The target is dihydroneopterin aldolase from Nitratifractor, with the sequence: MKIEIREFRLEAIIGILPEERHTPQALIVDLEAEYSYAAQGFLDYAQLCELIRHILLEGKFSLLEEALLVLKERIFENYPHIDYLFLRLSKPDILSDCRVAVSESWSSVTSAHSEGSEI

The starting design is a 77-residue minibinder with three helices: SYANVSLAELLIRIQTARAWLERGTLSEESAVRLREVVAESLSSKRAAGTLSEREEEEAEALERMREEVYEEWLASQ

Predicted structure:
């Protein structure tokens, strides 16, 4: 099963510049998650959006890559049935002919049956 | 510490500062901060010898972009 969150816009404190520490900036979150339906049923993407919002609003991160790692850790912690996660954080306020984002993907090893021993 | 900031992140930091400069809202403290962060990160990577030939070309491009922001900021004072 795959869920996608596209164009999730919020405003947060993000960045290294003094002006950025006091002025909320727009962020766009894109997410793809793959999970075992048999283990969980449908993944509640509205609940996932609220987790993402909470982390980004409370974190006041300096670097987008910091924010990505914290999101990844917290999402896998709260949704251990996710097998694959893709995240992209974009700053849409950069000039219109230049878009910038950081993105990364991770695979998680869920509790596995012993049948797959490789050694 | 900004020793392990990725080249992609440095690009975003520089482009953010350029956007603030174009709005006329980039402060002296911010121009200096950007310069410090980029210098620390690239110096650390070069000392560690972790940049490929392609990544070194990207690092040089980032240094030019950061210098342009600083020079444009100076000219606007």
């Amino acid at each position: 099963m795959k869920i996608e969150i596209r164009e999730f816009r919020l405003e947060a404190i993000i960045g290294i510049l003094p002006e950025e520490r006091h002025t909320p900036q727009a962020l766009i979150v894109d997410l793809e998650a793959e999970y075992s339906y048999a283990a969980q049923g449908f993944l509640d993407y509205a609940q996932l959006c609220e987790l993402i919002r909470h982390i980004l609003l409370e974190g006041k991160f300096s670097l987008l890559e910091e924010a990505l790692l914290v999101l990844k850790e917290r999402i896998f912690e709260n949704y251990p049935h996710i097998d694959y996660l893709f995240l992209r954080l974009s700053k849409p306020d950069i000039l219109s002919d230049c878009r910038v984002a950081v993105s990364e993907s991770w695979s998680s090893v869920t509790s596995a049956h012993s049948e797959g021993s490789e050694i | 510490s900004y020793a392990n900031v990725s080249l992609a992140e440095l690009l975003i930091r520089i482009q953010t500062a350029r956007a603030w400069l174009e709005r006329g809202t980039l402060s002296e403290e911010s121009a200096v901060r950007l310069r410090e962060v980029v210098a620390e990160s690239l110096s650390s990577k070069r000392a560690a010898g972790t940049l490929s030939e392609r990544e070194e070309e990207e690092a040089e491009a980032l240094e030019r972009m950061r210098e342009e922001v600083y020079e444009e900021w100076l000219a606007s004072q």

The site comprises three stretches of the target: Ile16 to Glu20, where hydrophobic side chains adjoin acidic ones; Leu63 to Glu65, where a loop enters a helix; and the strands and loop between Lys91 and Val102. The binder meets them with its first two helices and adjoining loops. Below, residues belong to the binder unless identified as the target's. Every structure and binding effect described here is computed rather than measured. Each mutant is compared with the baseline, the best design up to that point.

The first mutant combines Gln15 to Ala with Trp20 to Phe, and predicted binding is improved. Both positions lie on helix 1. Trp20 rests against target Glu19 and Thr23, whereas the smaller phenyl ring meets target Leu17, Glu19 and Glu20. Position 15 only grazes the target before and after. The new hydrophobic contact with the leucine is a plausible source of the gain, although the mutations are not tested separately. Both enter the baseline.

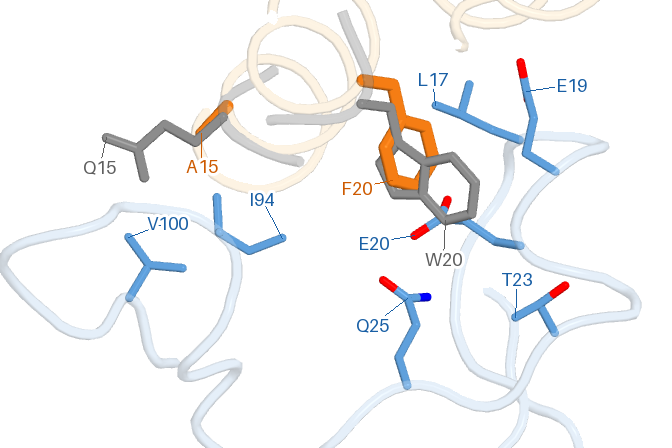
Trp20 to Phe and Gln15 to Ala near target Leu17, Glu19, Glu20 and Ile94, with old side chains gray, new ones orange and target residues blue. The close-ups each come from a single predicted structure, whose polar contacts are dashed; the text counts only contacts that most of the models share.

Val5 to Ile, Arg13 to Leu and Ala19 to Ser are together predicted to be advantageous. Arg13, on helix 1, forms a salt bridge with target Glu20 but also sits near the positive charge of target Lys91. Leucine gives up both the attraction and the repulsion, and lies against target Ile16 and Leu17, a patch that may favor a nonpolar partner. In the opening loop, Ile5 settles onto target Leu63, while position 19 stays against target Ile94. Elsewhere, Arg33 engages target Ile16, Tyr2 loses its packing, and Thr16 loses its hydrogen bond to target Lys91. All three mutations are kept.

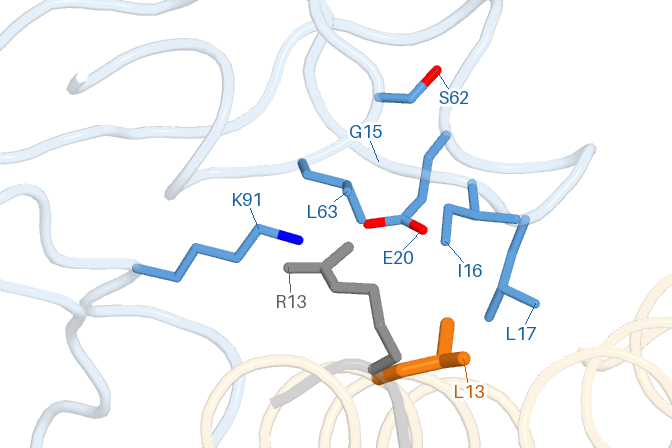
Arg13 to Leu among target Ile16, Leu17, Glu20 and Lys91.

With Ile5 to Thr and Glu9 to Leu, predicted binding is greatly reduced. In the baseline, Glu9 on helix 1 accepts hydrogen bonds from the backbone of target Leu64 and Glu65, which leucine cannot do, and Ile5 covers target Leu63. The mutant cannot be placed reliably on the target, so any loss of these interactions is an inference. The baseline stands.

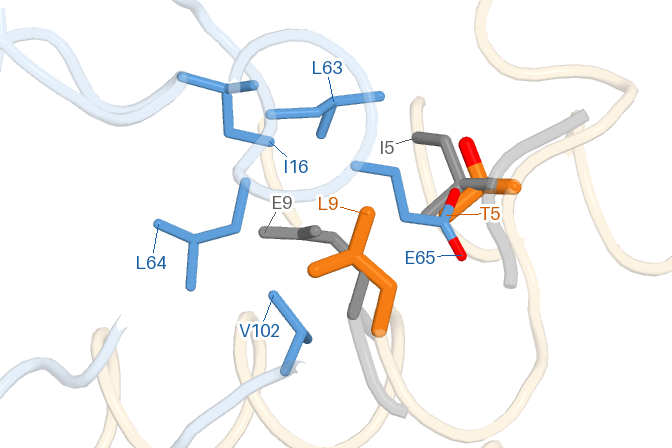
Glu9 to Leu and Ile5 to Thr, with target Leu63, Leu64 and Glu65.

Ala8 to Met, Glu9 to Gln and Phe20 to Leu are predicted to destabilize the complex severely. Gln9 keeps the backbone hydrogen bond to target Leu64 but loses that to target Glu65. Leu20 retains only target Glu19 among the ring's partners, and Met8 merely brushes the target. A carboxylate may suit the exposed amides at the start of the target helix better than a neutral side chain, but the thinner packing at position 20 could matter as much. None is retained.

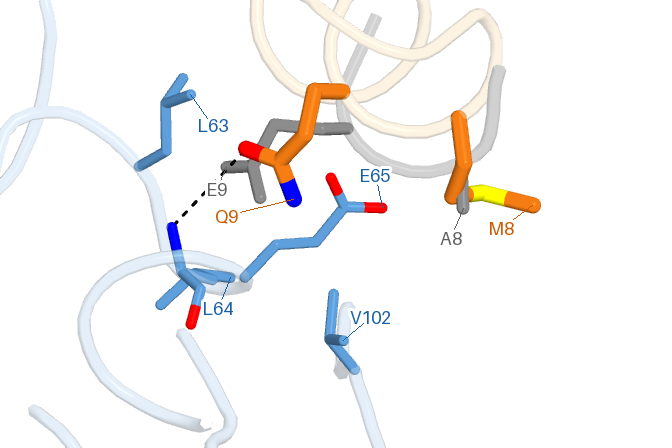
Glu9 to Gln and Ala8 to Met beside target Leu63, Leu64 and Glu65.

When Phe20 to Trp accompanies Val37 to Lys, the modelled interaction gets weaker. Tryptophan returns to target Glu19 and Thr23, leaving target Leu17 and Glu20. On helix 2, Lys37 still touches target Ile16 but brings a charge to a hydrophobic contact. Either mutation could be responsible, and neither is kept.

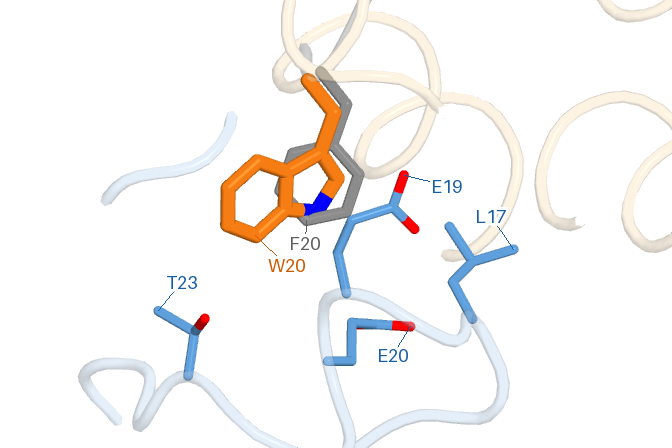
Phe20 to Trp near target Leu17, Glu19, Glu20 and Thr23.

Ser43 to Gly, Glu71 to Gln and Leu74 to Ala leave predicted binding essentially unchanged. Position 43 on helix 2 and positions 71 and 74 on helix 3 make no lasting contact with the target before or after, which probably explains the tolerance. The baseline stays as it is.

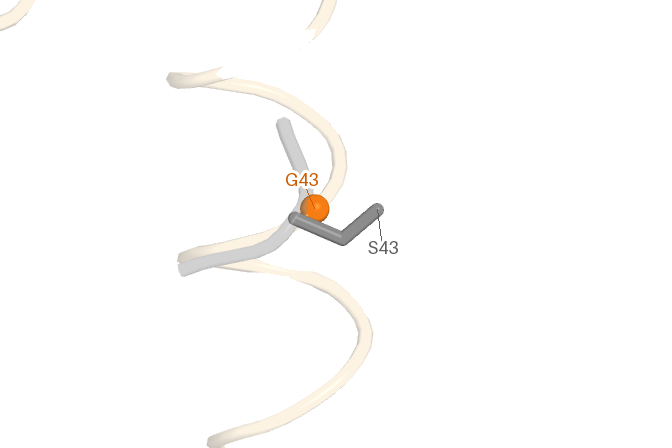
Ser43 to Gly, with no target residue near enough to be drawn.

For Ser19 to Thr, Leu26 to Lys and Arg33 to Asn, the predicted effect is strongly negative. Arg33, on helix 2, lies against target Ile16 and hydrogen-bonds to its backbone; the shorter asparagine touches target Pro18 instead. Ser30 also loses target Leu17, and loop position 26 gives up a marginal contact. Thr19 gains a hydrogen bond to the backbone of target Ile94, apparently too little to compensate, and the mutant is dropped.

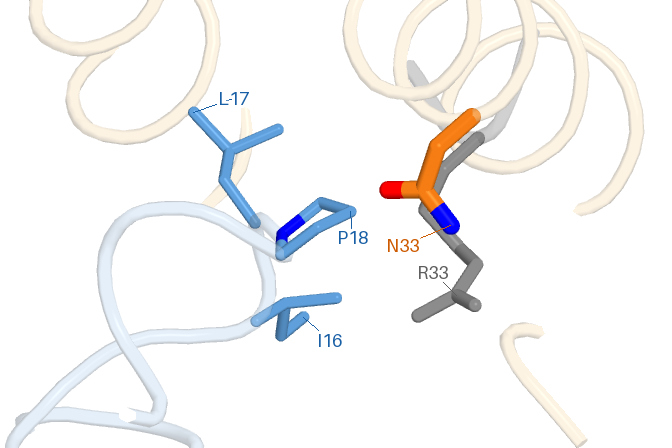
Arg33 to Asn beside target Ile16, Leu17 and Pro18.

Ala15 to Val with Ser30 to Met is predicted to be highly damaging. Both side chains gain packing, Val15 against target Ile94 and Leu95, and Met30, on helix 2, across target Leu17 to Glu19. However, the hydrogen bonds from Ser30 and the Ser27 backbone to target Glu19 disappear, as does that from Arg33 to target Ile16. Added bulk seems a poor exchange for these polar contacts, and the baseline holds.

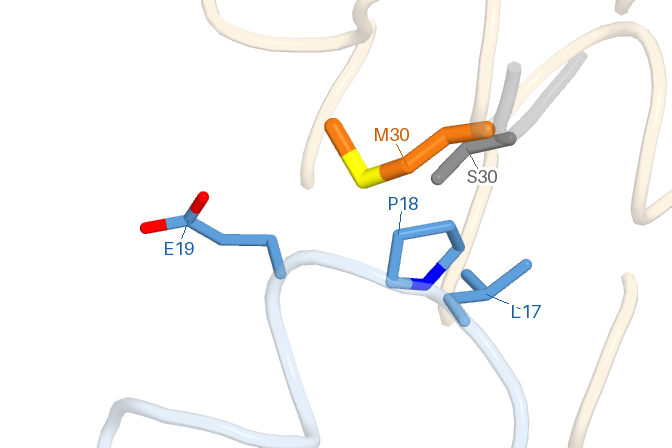
Ser30 to Met beside target Leu17, Pro18 and Glu19.

Glu9 to Asp, Leu13 to Tyr and Ala15 to Gly make the modelled interaction much weaker. Aspartate preserves the backbone hydrogen bonds but, being shorter, no longer packs against target Leu64 and Glu65. Tyr13 keeps leucine's partners, while glycine may loosen helix 1. Side-chain length at position 9 could therefore matter alongside charge, though this discarded mutant does not isolate it.

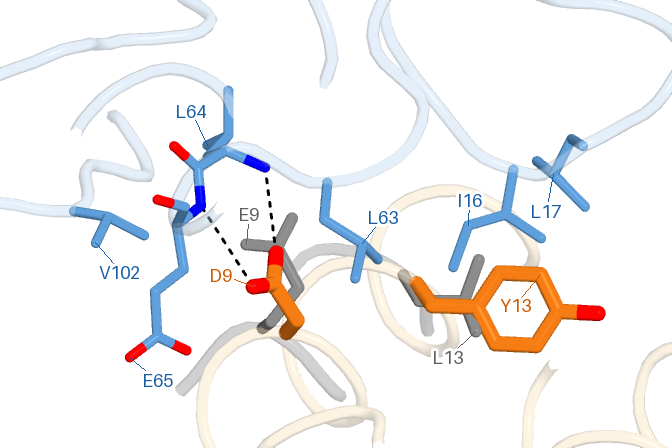
Glu9 to Asp and Leu13 to Tyr, with target Ile16, Leu17 and Leu63 to Glu65.

Pairing Glu9 to Phe with Glu29 to Ala sharply reduces predicted binding. Phe9 touches only target Leu63 and cannot replace the carboxylate's hydrogen bonds. On helix 2, Ala29 scarcely reaches target Pro18, on which the glutamate rests, and Arg33 releases target Ile16. New contacts from Ala15 and Thr16 apparently do not offset these losses, and the pair is rejected.

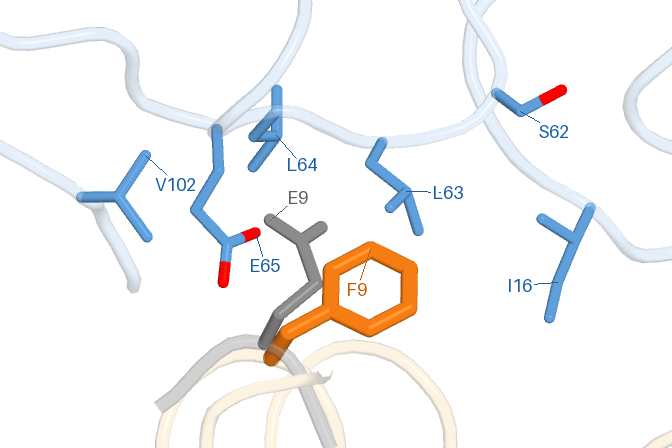
Glu9 to Phe near target Leu63, Leu64 and Glu65.

Ala17 to Val, Phe20 to Asp and Ser27 to Gly have a large negative predicted effect. Val17 gains contact with target Leu17, but Asp20 loses the ring's packing and introduces a negative charge near an acidic stretch of the target. In the loop after helix 1, Gly27 loses the serine's hydrogen bonds to target Glu19. Both losses plausibly contribute, and the baseline is unaltered.

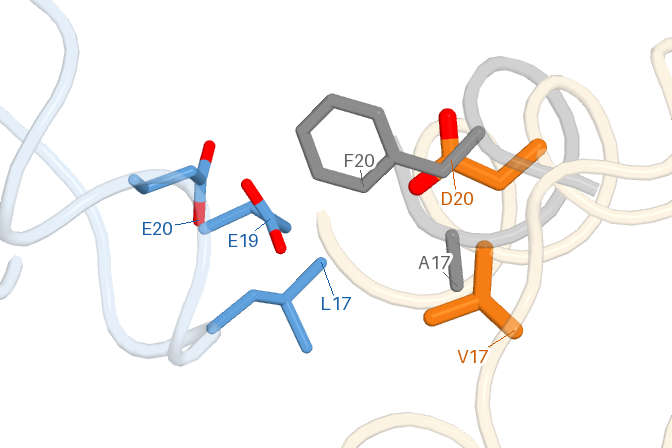
Phe20 to Asp and Ala17 to Val near target Leu17, Glu19 and Glu20.

Leu13 to Ala, Ala15 to Phe and Ser19 to Ala are predicted to destabilize the complex. Ala13 keeps target Ile16 but no longer reaches target Leu17, while Ala19 remains against target Ile94. Phe15 adds packing with target Leu95 and Val100, which may not repay the loss at position 13. These mutations are set aside.

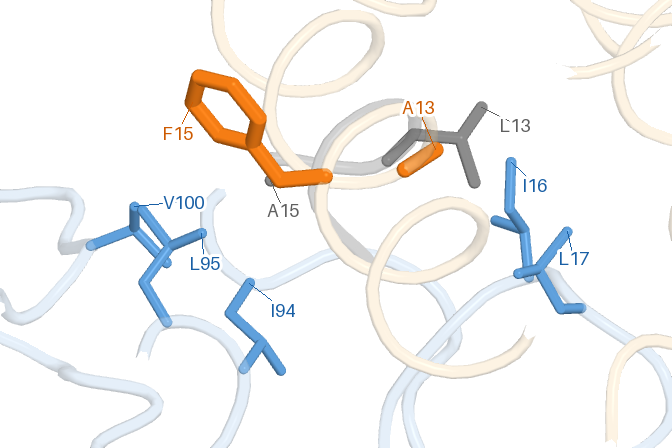
Leu13 to Ala and Ala15 to Phe, with target Ile16, Leu17, Leu95 and Val100.

After Leu13 to Pro, Ala15 to Gln and Phe20 to Tyr, the modelled interaction is far weaker. Tyr20 retains the phenyl ring's partners and position 15 remains marginal, but Pro13 loses target Leu17 and Arg33 disengages from target Ile16. Proline lacks the amide hydrogen that a helix needs, so distortion of helix 1 is a reasonable, unproven explanation. The baseline remains.

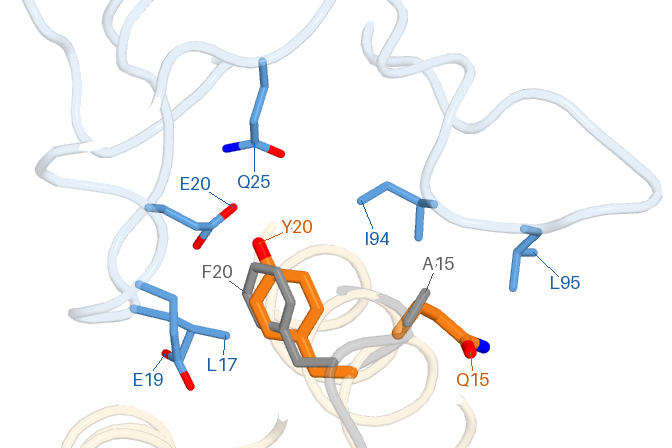
Phe20 to Tyr and Ala15 to Gln near target Leu17, Glu19, Glu20 and Ile94.

Ser6 to Ala with Glu9 to Ile is predicted to be very damaging. The opening loop loses the hydrogen bonds from Ser6 to target Glu65. Ile9 still lies against target Leu63 and Glu65 but cannot bond to the backbone there, suggesting that packing alone is insufficient at this part of the site. Neither mutation is carried forward.

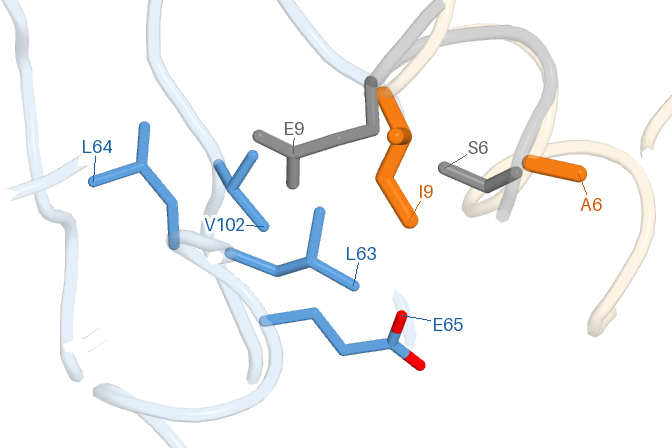
Glu9 to Ile and Ser6 to Ala beside target Leu63, Leu64 and Glu65.

Ile12 to Gln, Ala15 to Ser and Glu29 to Asn greatly reduce predicted binding. In the baseline, Ile12 on helix 1 sits against target Leu64, Val100 and Ala101, a nonpolar surface likely to suit glutamine poorly. The mutant's position on the target is too uncertain for its contacts to explain the result, and it is not adopted.

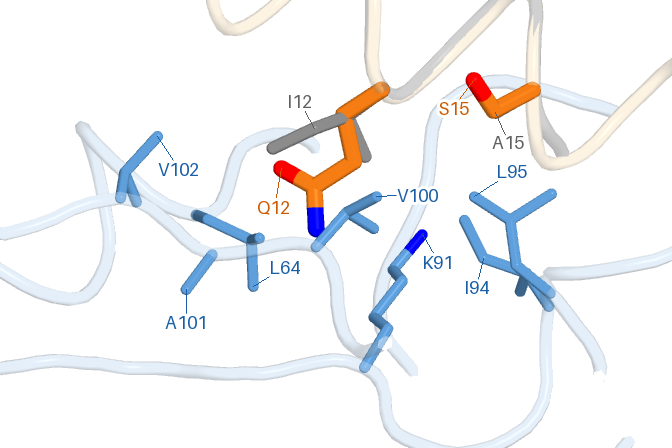
Ile12 to Gln and Ala15 to Ser, overlaid on the baseline pose, with target Leu64, Ile94, Val100 and Ala101.

Arg33 to Met, Ala61 to Ser and Arg66 to Lys are predicted to stabilize the complex. Methionine gives up arginine's hydrogen bond to the backbone of target Ile16 but spreads across target Ile16, Leu17 and Pro18. Leu13 and Val37 meanwhile lose contact with target Ile16. Positions 61 and 66, on helix 3, have no persistent target contact, so the broader hydrophobic fit of Met33 is the likeliest cause, though it is not isolated. All three mutations are kept.

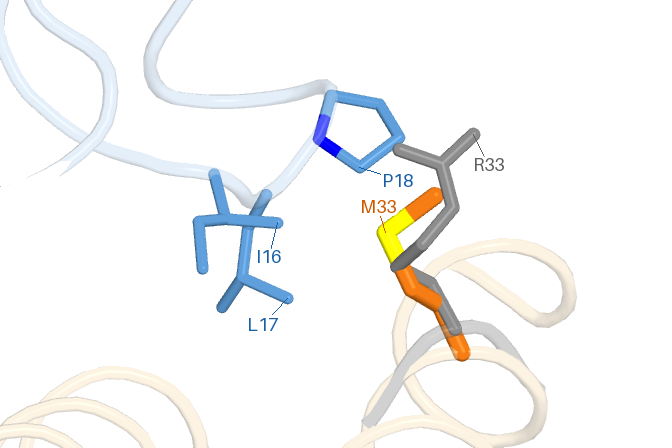
Arg33 to Met beside target Ile16, Leu17 and Pro18.

This mutant is the best design overall, with predicted binding greatly improved over the start. It carries Ile5, Leu13, Ala15, Ser19, Phe20, Met33, Ser61 and Lys66, and its sequence is: SYANISLAELLILIATARSFLERGTLSEESAVMLREVVAESLSSKRAAGTLSEREEEEAESLERMKEEVYEEWLASQ

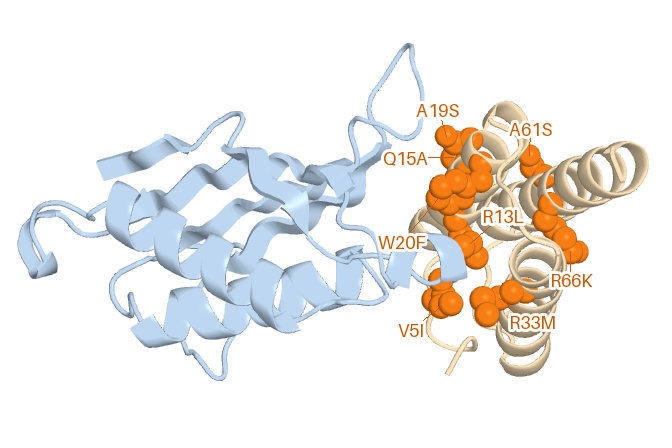
The final complex, with the target pale blue, the binder pale orange and side chains that differ from the start as orange spheres.

The predictions favor hydrophobic packing combined with well-placed hydrogen bonds, although each positional preference is inferred from combined mutations. Leu13, Phe20 and Met33 supply nonpolar side chains around target Leu17, Ile12 covers target Leu64, Val100 and Ala101, and Ile5 rests on target Leu63. Glutamate is favored at position 9, where it bonds to the backbone of target Leu64 and Glu65 despite the nearby like charge; every mutant that replaces it is predicted to bind much more weakly. Small hydroxyl side chains suit the target's glutamates, with Ser6 bonding to target Glu65, and Ser27 and Ser30 to target Glu19. Alanine suffices at position 15. The predictions disfavor trading the hydrogen bonds of Glu9 or these serines for bulk, placing a polar residue at position 12 or an acid at position 20, and putting proline or glycine into helix 1.